Designing a minibinder for the sigma factor SigD

The target is SigD, an ECF RNA polymerase sigma factor from Aquisphaera, or possibly one domain of it. The site is a largely helical surface mixing hydrophobic and charged side chains, and the binder has 73 residues.

Target sequence: MSRGEKEAEFSERLIRLQVQLFGYIYSLVRDMDDADDLYQQTCLALWKKIDEYDPARSFAAWAFGIARFEVSNFLRSRSRSKLYFSDELNLLLAEAHGEIDLGNVEDRLEAMNDCINKLRRRDQELLDACYRRSMRVAEVAQTWGRSSQSIHNSLKRLRQAIQECVRRTLSRESMA

Starting binder: MDFKDIFKLLALIFGVKIEDFFNDDDDDPYEPLIKMSFDGDDDNKEELKEFAKALAKLNVIINYLRKKRRRRR

Predicted complex (target, then binder):
């Protein structure tokens, strides 16, 4: 394979993996700014090692291995406050992130948004207060003149209704 | 944002079973996973794998949503 073909294949595969790779890094450092920095460092390291990349082998395994190395170096320099993951757990998390198929995620998220838009306005307002505006249940309960338990029960009912609506929506699309 | 509530919604939407691993008092969704990894019990290895898969799926979805929102600004 020519150098130019290798670079094009590398770029395509990295773009397809970027969300999973970032998610893996974030799971290990649990800080968005650190994860952004480490993701950039990982991408640079992958690019510098592009001659070691073999298109016949798992790109994801290779990329996650380099990410794990970069994160390990970072955590050693910070050797405080954060919980340390075992080598077994780090590998398990890398495998789990690499197996995720984002194609199904987009379909489910679109269905979820459609189902939320079908809810009554009051229910949409409750979801917005709790999930988008991150209001605590106690604050919502006080503002709406309801008990905290009543709000929790409403949220549970709404989550189950959305789940069923999404399931039905995706079943209809697969049958068409 | 309160990640516990969005975790529960996304778990239900994507069919991920996380109820057995969380208490309502947990502040860190990764803490139960970390505790399980230190026990070293061979009987827990398959459960640990399934828990890690569940958390990874939710984490990827959440960060996908966060990244998508950043690009639209």
């Amino acid at each position: 394979m020519s150098r130019g073909e290798k670079e094009a294949e590398f770029s395509e595969r990295l773009i397809r993996l970027q969300v999973q790779l970032f998610g893996y890094i974030y799971s290990l450092v649990r800080d968005m700014d650190d994860a952004d920095d480490l993701y950039q460092q990982t991408c640079l390291a992958l690019w510098k090692k592009i001659d070691e990349y073999d298109p016949a082998r798992s790109f994801a395994a290779w990329a996650f291995g380099i990410a794990r190395f970069e994160v390990s170096n970072f955590l050693r320099s910070r050797s405080r406050s954060k919980l340390y993951f075992s080598d077994e757990l780090n590998l398990l998390l890398a495998e789990a992130h690499g197996e995720i198929d984002l194609g199904n995620v987009e379909d489910r998220l679109e269905a979820m948004n459609d189902c939320i838009n079908k809810l009554r306005r009051r229910d949409q307002e409750l979801l917005d207060a709790c999930y988008r505006r991150s209001m605590r249940v106690a604050e919502v309960a006080q503002t709406w003149g309801r008990s905290s338990q009543s709000i929790h029960n409403s949220l549970k009912r709404l989550r189950q209704a959305i789940q069923e609506c999404v399931r039905r929506t995706l079943s209809r699309e697969s049958m068409a | 944002m309160d990640f516990k509530d969005i975790f529960k919604l996304l778990a239900l939407i994507f069919g991920v079973k996380i109820e057995d691993f969380f208490n309502d008092d947990d502040d860190d969704p990764y803490e139960p996973l970390i505790k399980m990894s230190f026990d070293g019990d061979d009987d827990n290895k398959e459960e640990l794998k399934e828990f890690a898969k569940a958390l990874a799926k939710l984490n990827v979805i959440i960060n996908y949503l966060r990244k998508k929102r950043r690009r639209r600004r």

All structures here are predictions, and every binding outcome is computed from them, not measured. Each variant is compared with the baseline, the best design so far.

Problem. Binder Pro29, in helix 2, has no steady target contact. A colleague expects P29M to bind more poorly than the baseline. Does the prediction agree?

Solution. No, predicted binding is stronger, and P29M is kept. Met29 also lacks a steady contact, but binder Ser37 gains hydrogen bonds to target Ser86, and binder Phe38 meets target Phe85. The benefit is probably indirect, perhaps through how helix 2 settles.

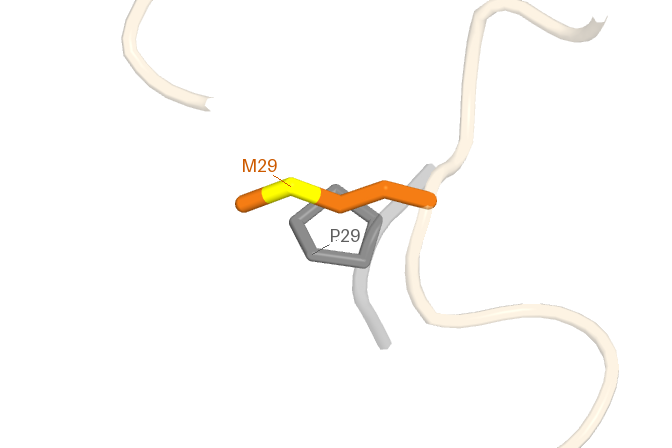
P29M, with no target residue near enough to draw; close-ups show old side chains gray, new ones orange and target residues blue. These views use one predicted model apiece and draw its polar contacts as dashes; some don't hold up in repeat predictions, and the text doesn't count them.

Problem. In helix 1, binder Leu12 touches target Arg159 and Gln163, while binder Ile13 lies against Met112, Ile162 and Val166. Would L12I+I13L be worth keeping for predicted binding?

Solution. No, it declines, and no reliable pose emerges. Both changes merely move a branch point, suggesting that shape matters at one or both positions.

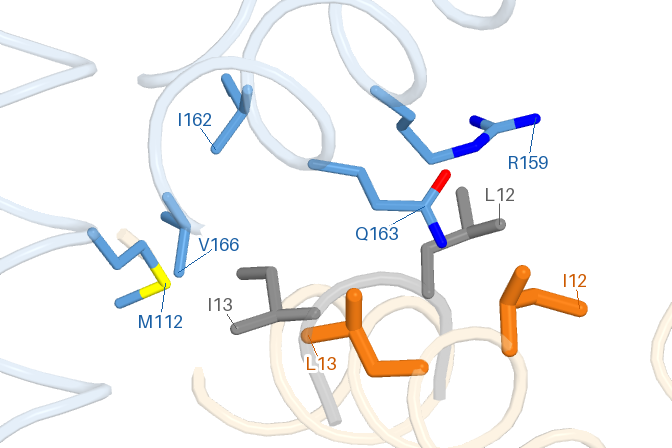
L12I+I13L laid onto the earlier pose, near target Met112, Arg159, Ile162, Gln163 and Val166.

Problem. Binder Leu10 grazes target Leu109; binder Ser37 hydrogen-bonds to target Ser86 and touches Leu89. Is L10Y+S37V predicted to be a poorer binder?

Solution. Yes, far poorer, with no dependable pose. Tyrosine's bulk or the loss of serine's hydroxyl could be responsible.

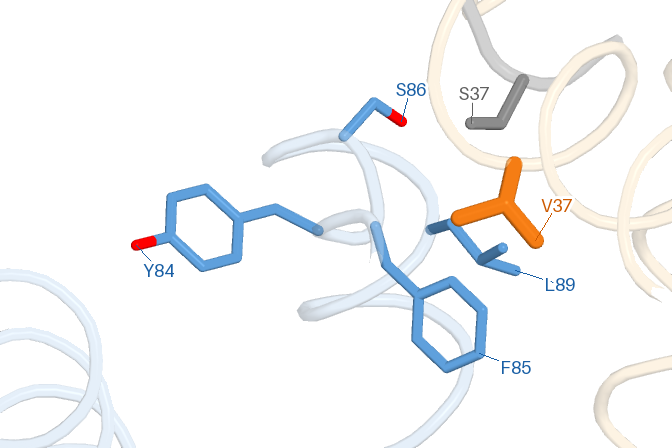
S37V laid onto the earlier pose, near target Tyr84, Phe85, Ser86 and Leu89.

Problem. Is S37V alone, replacing that same partner of target Ser86 and Leu89, predicted to strengthen or weaken binding?

Solution. It is predicted to weaken it greatly, again without a reliable pose, so this change suffices for a large loss. Valine has no hydroxyl to offer the target's loop, and its branching may crowd it.

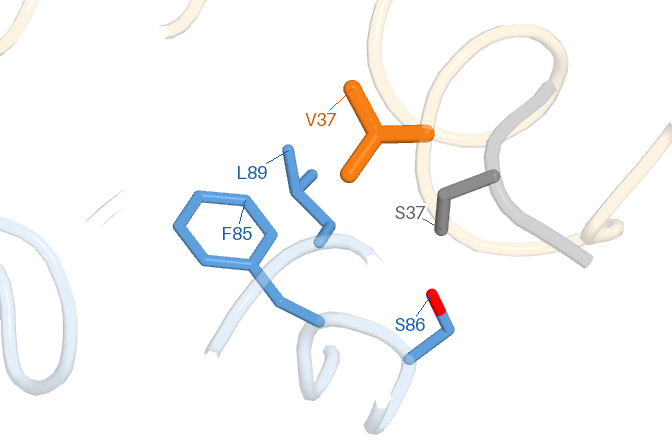
S37V laid onto the earlier pose, beside target Phe85, Ser86 and Leu89.

Problem. In helix 3, binder Asn63 touches target Val19 and Phe22, binder Arg66 touches Met32 and forms a salt bridge with Asp36, and binder Lys67 brushes Gln18 and Val19. Is a colleague right to expect poorer binding from N63A+R66F+K67F?

Solution. No, modelled binding improves, and all three carry forward. Ala63 keeps asparagine's partners, Phe66 rests on target Phe22, Met32 and Asp36, and Phe67 covers Gln18, Val19, Phe22 and Tyr39. Burying this hydrophobic patch plausibly outweighs the lost salt bridge, though no single change can be credited.

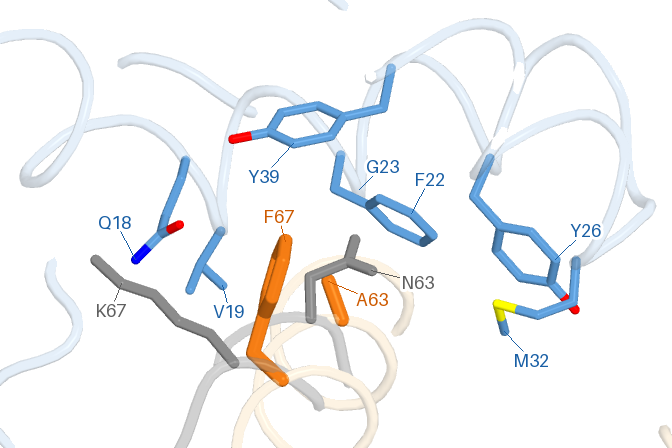
N63A and K67F among target Gln18, Val19, Phe22, Gly23, Tyr26, Met32 and Tyr39.

Problem. Binder Ile6 touches target Tyr131, and binder Phe66 touches Phe22, Met32 and Asp36. Would adopting I6M+F66Y help predicted binding?

Solution. Not especially; it barely changes, and the baseline stays. Tyr66 adds a hydrogen bond to target Asp36, while Met6 only skims Tyr131. The effects may cancel, or both may be small.

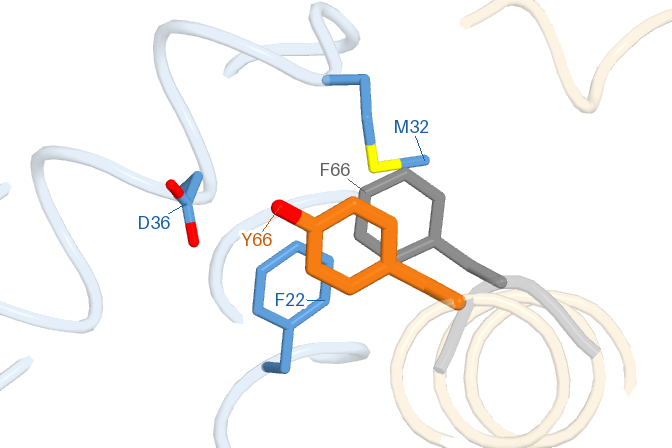
F66Y beside target Phe22, Met32 and Asp36.

Problem. Binder Ala56, in helix 3, sits against target Ala96 and His97. Is A56G a poorer binder in the model?

Solution. Yes, it is poorer. Gly56 makes only glancing contact with target His97 and Ile100. Removing the methyl group probably leaves a gap and loosens the helix.

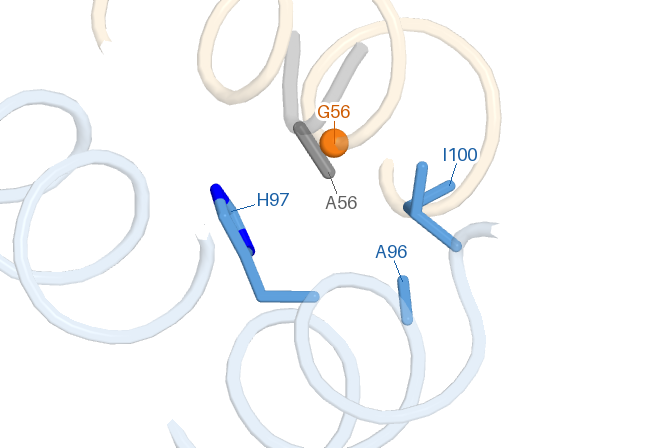
A56G near target Ala96, His97 and Ile100.

Problem. Binder Leu9 touches target Arg159, binder Ala63 touches Val19 and Phe22, and binder Arg69 grazes Tyr131. Is L9M+A63V+R69V predicted to strengthen or weaken binding?

Solution. It is predicted to weaken it. Met9 moves to target Tyr131, Val63 keeps the same partners, and Val69 has no steady contact. Binder Asp5 and Ile13 lose polar links to target Arg159 and Arg108, so helix 1 may sit less well, but which change is responsible is unresolved.

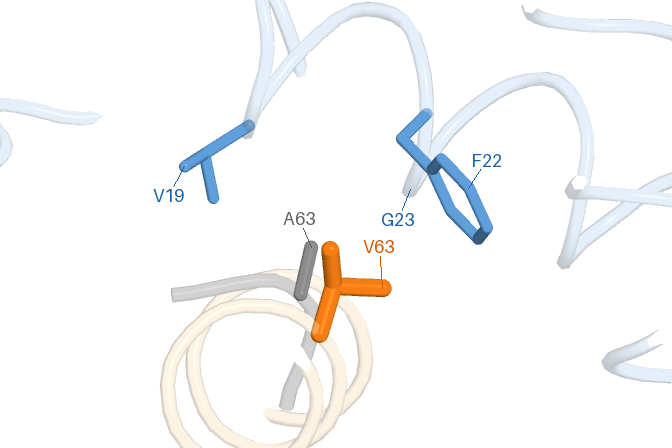
A63V near target Val19, Phe22 and Gly23.

Problem. Binder Gly15, in a loop, has no steady contact, and binder Leu55, in helix 3, touches target Leu93. A colleague thinks G15D+L55Y will bind more poorly. What is predicted?

Solution. It binds more strongly in the model, and both changes are kept. Asp15 forms salt bridges with target Arg108 and Arg167. Tyr55 retains Leu93 and reaches Ser27, hydrogen-bonding to its backbone. Either the matched charges or the longer, polar-tipped ring could explain the gain.

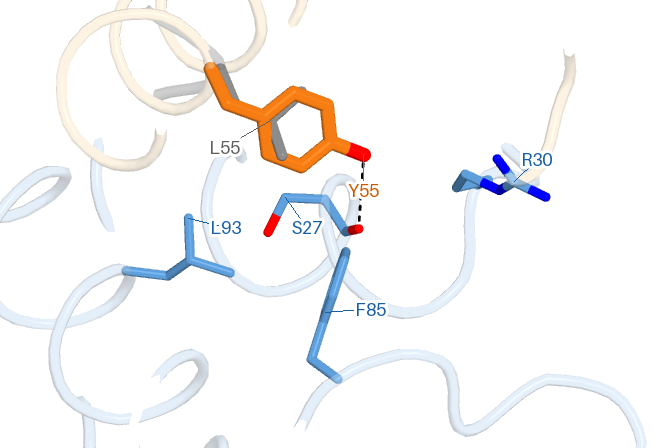
L55Y among target Ser27, Arg30, Phe85 and Leu93.

Problem. Binder Ile13 nestles among target Met112, Ile162, Gln163 and Val166, its backbone bonded to Arg108. Binder Lys57 touches Ile100, and binder Ile61 touches Val105. Would I13L+K57E+I61T be worth adopting for predicted binding?

Solution. No, it declines, and the pose shifts. Leu13 has no steady contact, Glu57 stays on target Ile100, and Thr61 meets Leu109. Both variants containing I13L lose ground, hinting that isoleucine fits better, though neither isolates it.

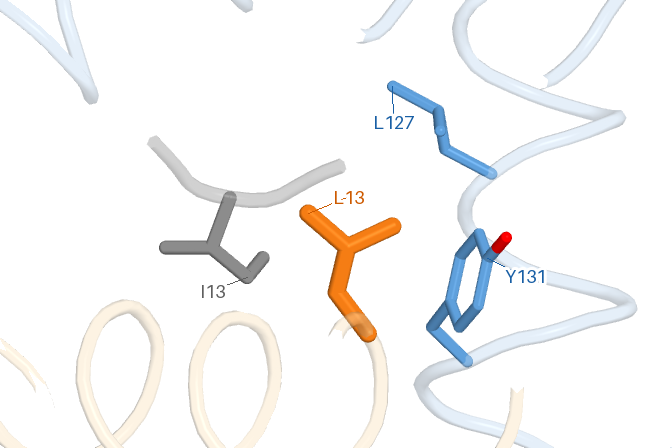
I13L with target Leu127 and Tyr131, the old binder laid onto the new pose.

Problem. Binder Lys8 lies against the like-charged target Arg159, binder Ala11 has no steady contact, and binder Lys57 touches Ile100. Is K8F+A11K+K57E predicted to be a poorer binder?

Solution. Yes, and the pose moves. Phe8 lands on target Tyr131 and Arg132, Lys11 finds no steady partner, and Glu57 remains on Ile100. Binder Ile6 and Leu9 lose their hold on target Tyr131 and Arg159, suggesting a displaced helix 1.

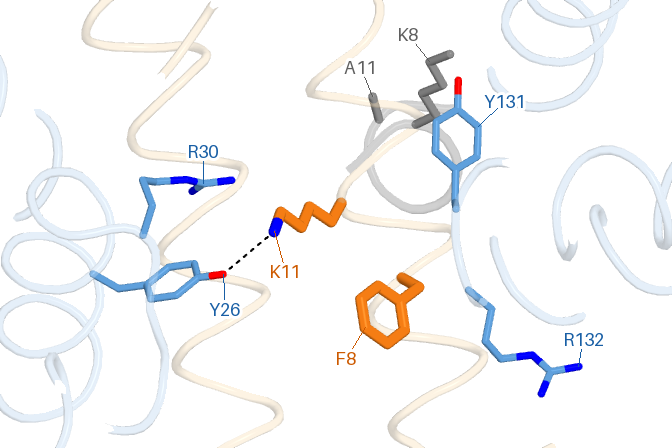
K8F and A11K with target Tyr26, Arg30, Tyr131 and Arg132, the old binder laid onto the new pose.

Problem. Is K8F+K57E, replacing only the binder lysines beside target Arg159 and Ile100, predicted to strengthen or weaken binding?

Solution. It is predicted to weaken it, with another shifted pose. Phe8 meets target Leu127, Tyr131 and Arg132, while Glu57 still touches Ile100. A11K is therefore not needed for a decline.

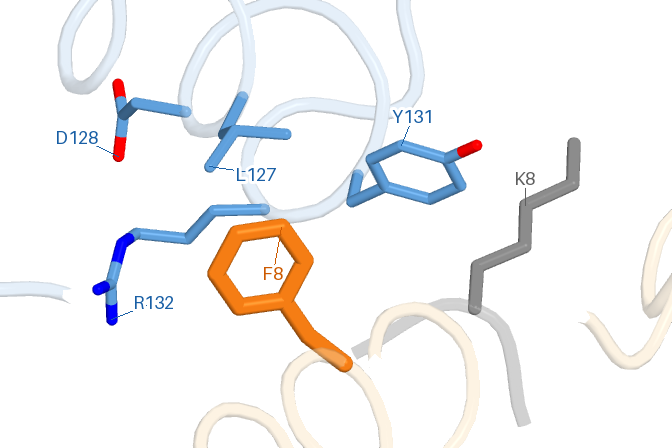
K8F with target Leu127, Asp128, Tyr131 and Arg132, the old binder laid onto the new pose.

Problem. Binder Lys8 adjoins target Arg159, and binder Asp42, in helix 3, has no steady contact. A colleague expects K8F+D42E to bind more poorly. Is that the prediction?

Solution. No, predicted binding improves, and both changes are kept. Neither new residue has a steady contact, but binder Leu10 gains target Met112 and binder Ile61 gains Leu109, while binder Asp15 loses Arg167. Relief of repulsion from Arg159 may help, although K8F is not tested alone. Suspicion for the shifted poses now falls on K57E, common to all three, though its own contacts do not explain them.

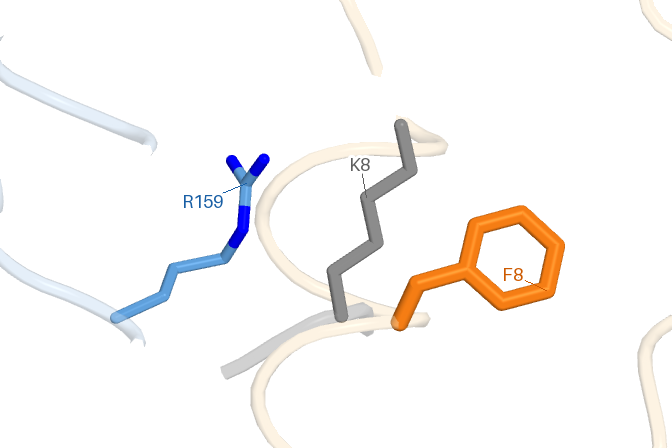
K8F near target Arg159.

Problem. Binder Lys17, in a loop, has no steady target contact. Would K17Y be worth keeping for predicted binding?

Solution. No, it declines. Tyr17 has no steady partner either, so the contacts leave this unexplained.

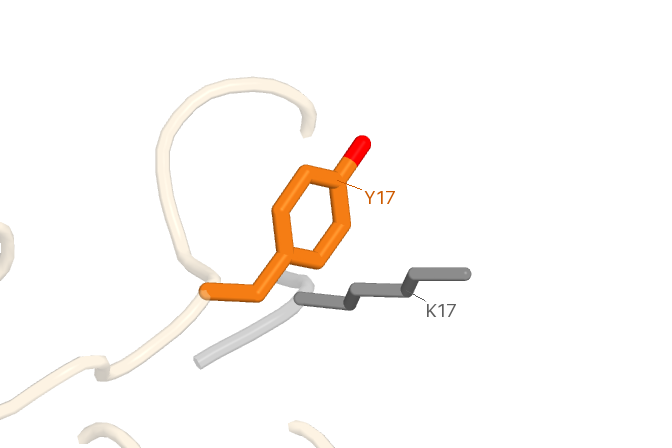
K17Y, with no target residue near enough to draw.

Problem. Binder Lys53 brushes target Ala96 and Ile100, while binder Val60 is surrounded by Gln20, His97, Ile100 and Leu102. Is K53R+V60E a poorer binder in the model?

Solution. Yes, much poorer. Arg53 stays peripheral, and Glu60 keeps valine's neighbours while adding a hydrogen bond to target His97. Burying a charge in this partly hydrophobic pocket probably costs more than that bond repays, although V60E is not isolated.

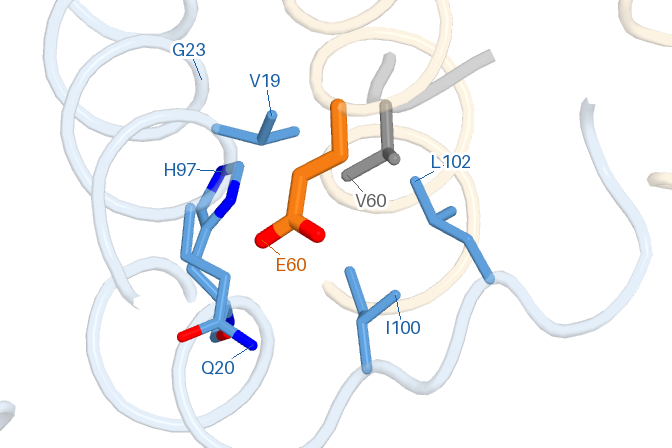
V60E among target Val19, Gln20, Gly23, His97, Ile100 and Leu102.

Problem. Binder Ser37 hydrogen-bonds to target Ser86 and touches Leu89, and binder Lys45 touches Glu88. Is S37V+K45R predicted to strengthen or weaken binding?

Solution. It is predicted to weaken it greatly. Arg45 forms a salt bridge with target Glu88, but Val37 trades the Ser86 bonds for contact with Tyr84 and Phe85. Given its earlier effect alone, S37V is the likely cause.

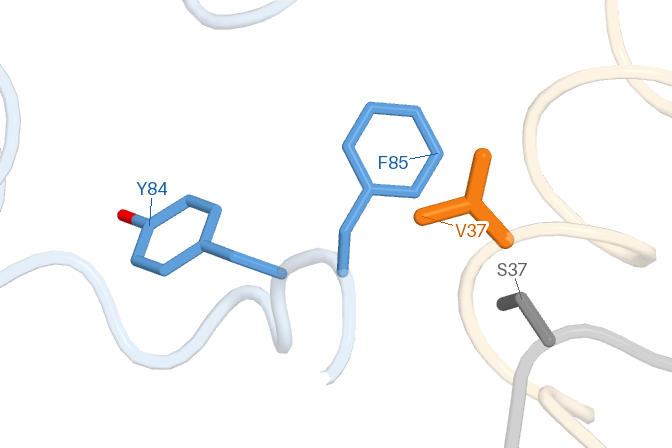
S37V with target Tyr84 and Phe85, the old binder laid onto the new pose.

The best design carries K8F+G15D+P29M+D42E+L55Y+N63A+R66F+K67F. Its interface is confidently modelled, and its predicted binding is far better than the starting binder's.

Final binder: MDFKDIFFLLALIFDVKIEDFFNDDDDDMYEPLIKMSFDGDEDNKEELKEFAKAYAKLNVIIAYLFFKRRRRR

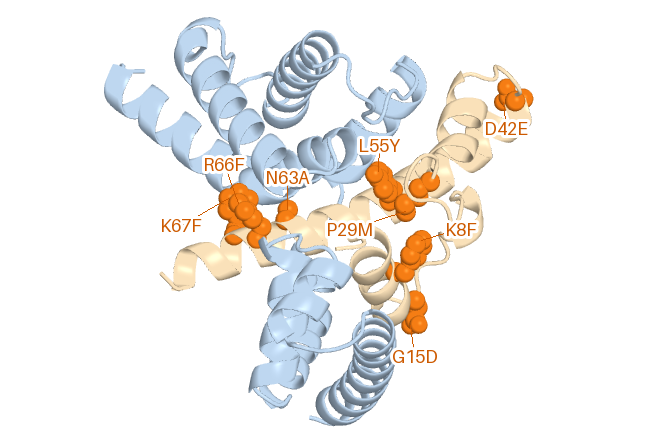
The final complex, with the target pale blue, the binder pale orange and changed side chains as orange spheres.

The predictions favor hydrophobic coverage with a few precise polar contacts. In binder helix 1, Leu9, Leu10, Ile13 and Phe14 cover the target surface around Leu109, Met112 and Ile162. In helix 2, position 37 favors serine, bonded to target Ser86. Helix 3 does best with alanine at 56, valine at 60, tyrosine at 55 reaching target Ser27, and alanine at 63 with aromatic rings at 66 and 67 around target Phe22.

The clearest changes to avoid are valine at binder position 37, glycine at 56 and tyrosine at 17. Glutamate at 57 or 60 and leucine at 13 are also suspect, though tested only in combination. An extra hydrogen bond or salt bridge does not by itself assure better predicted binding.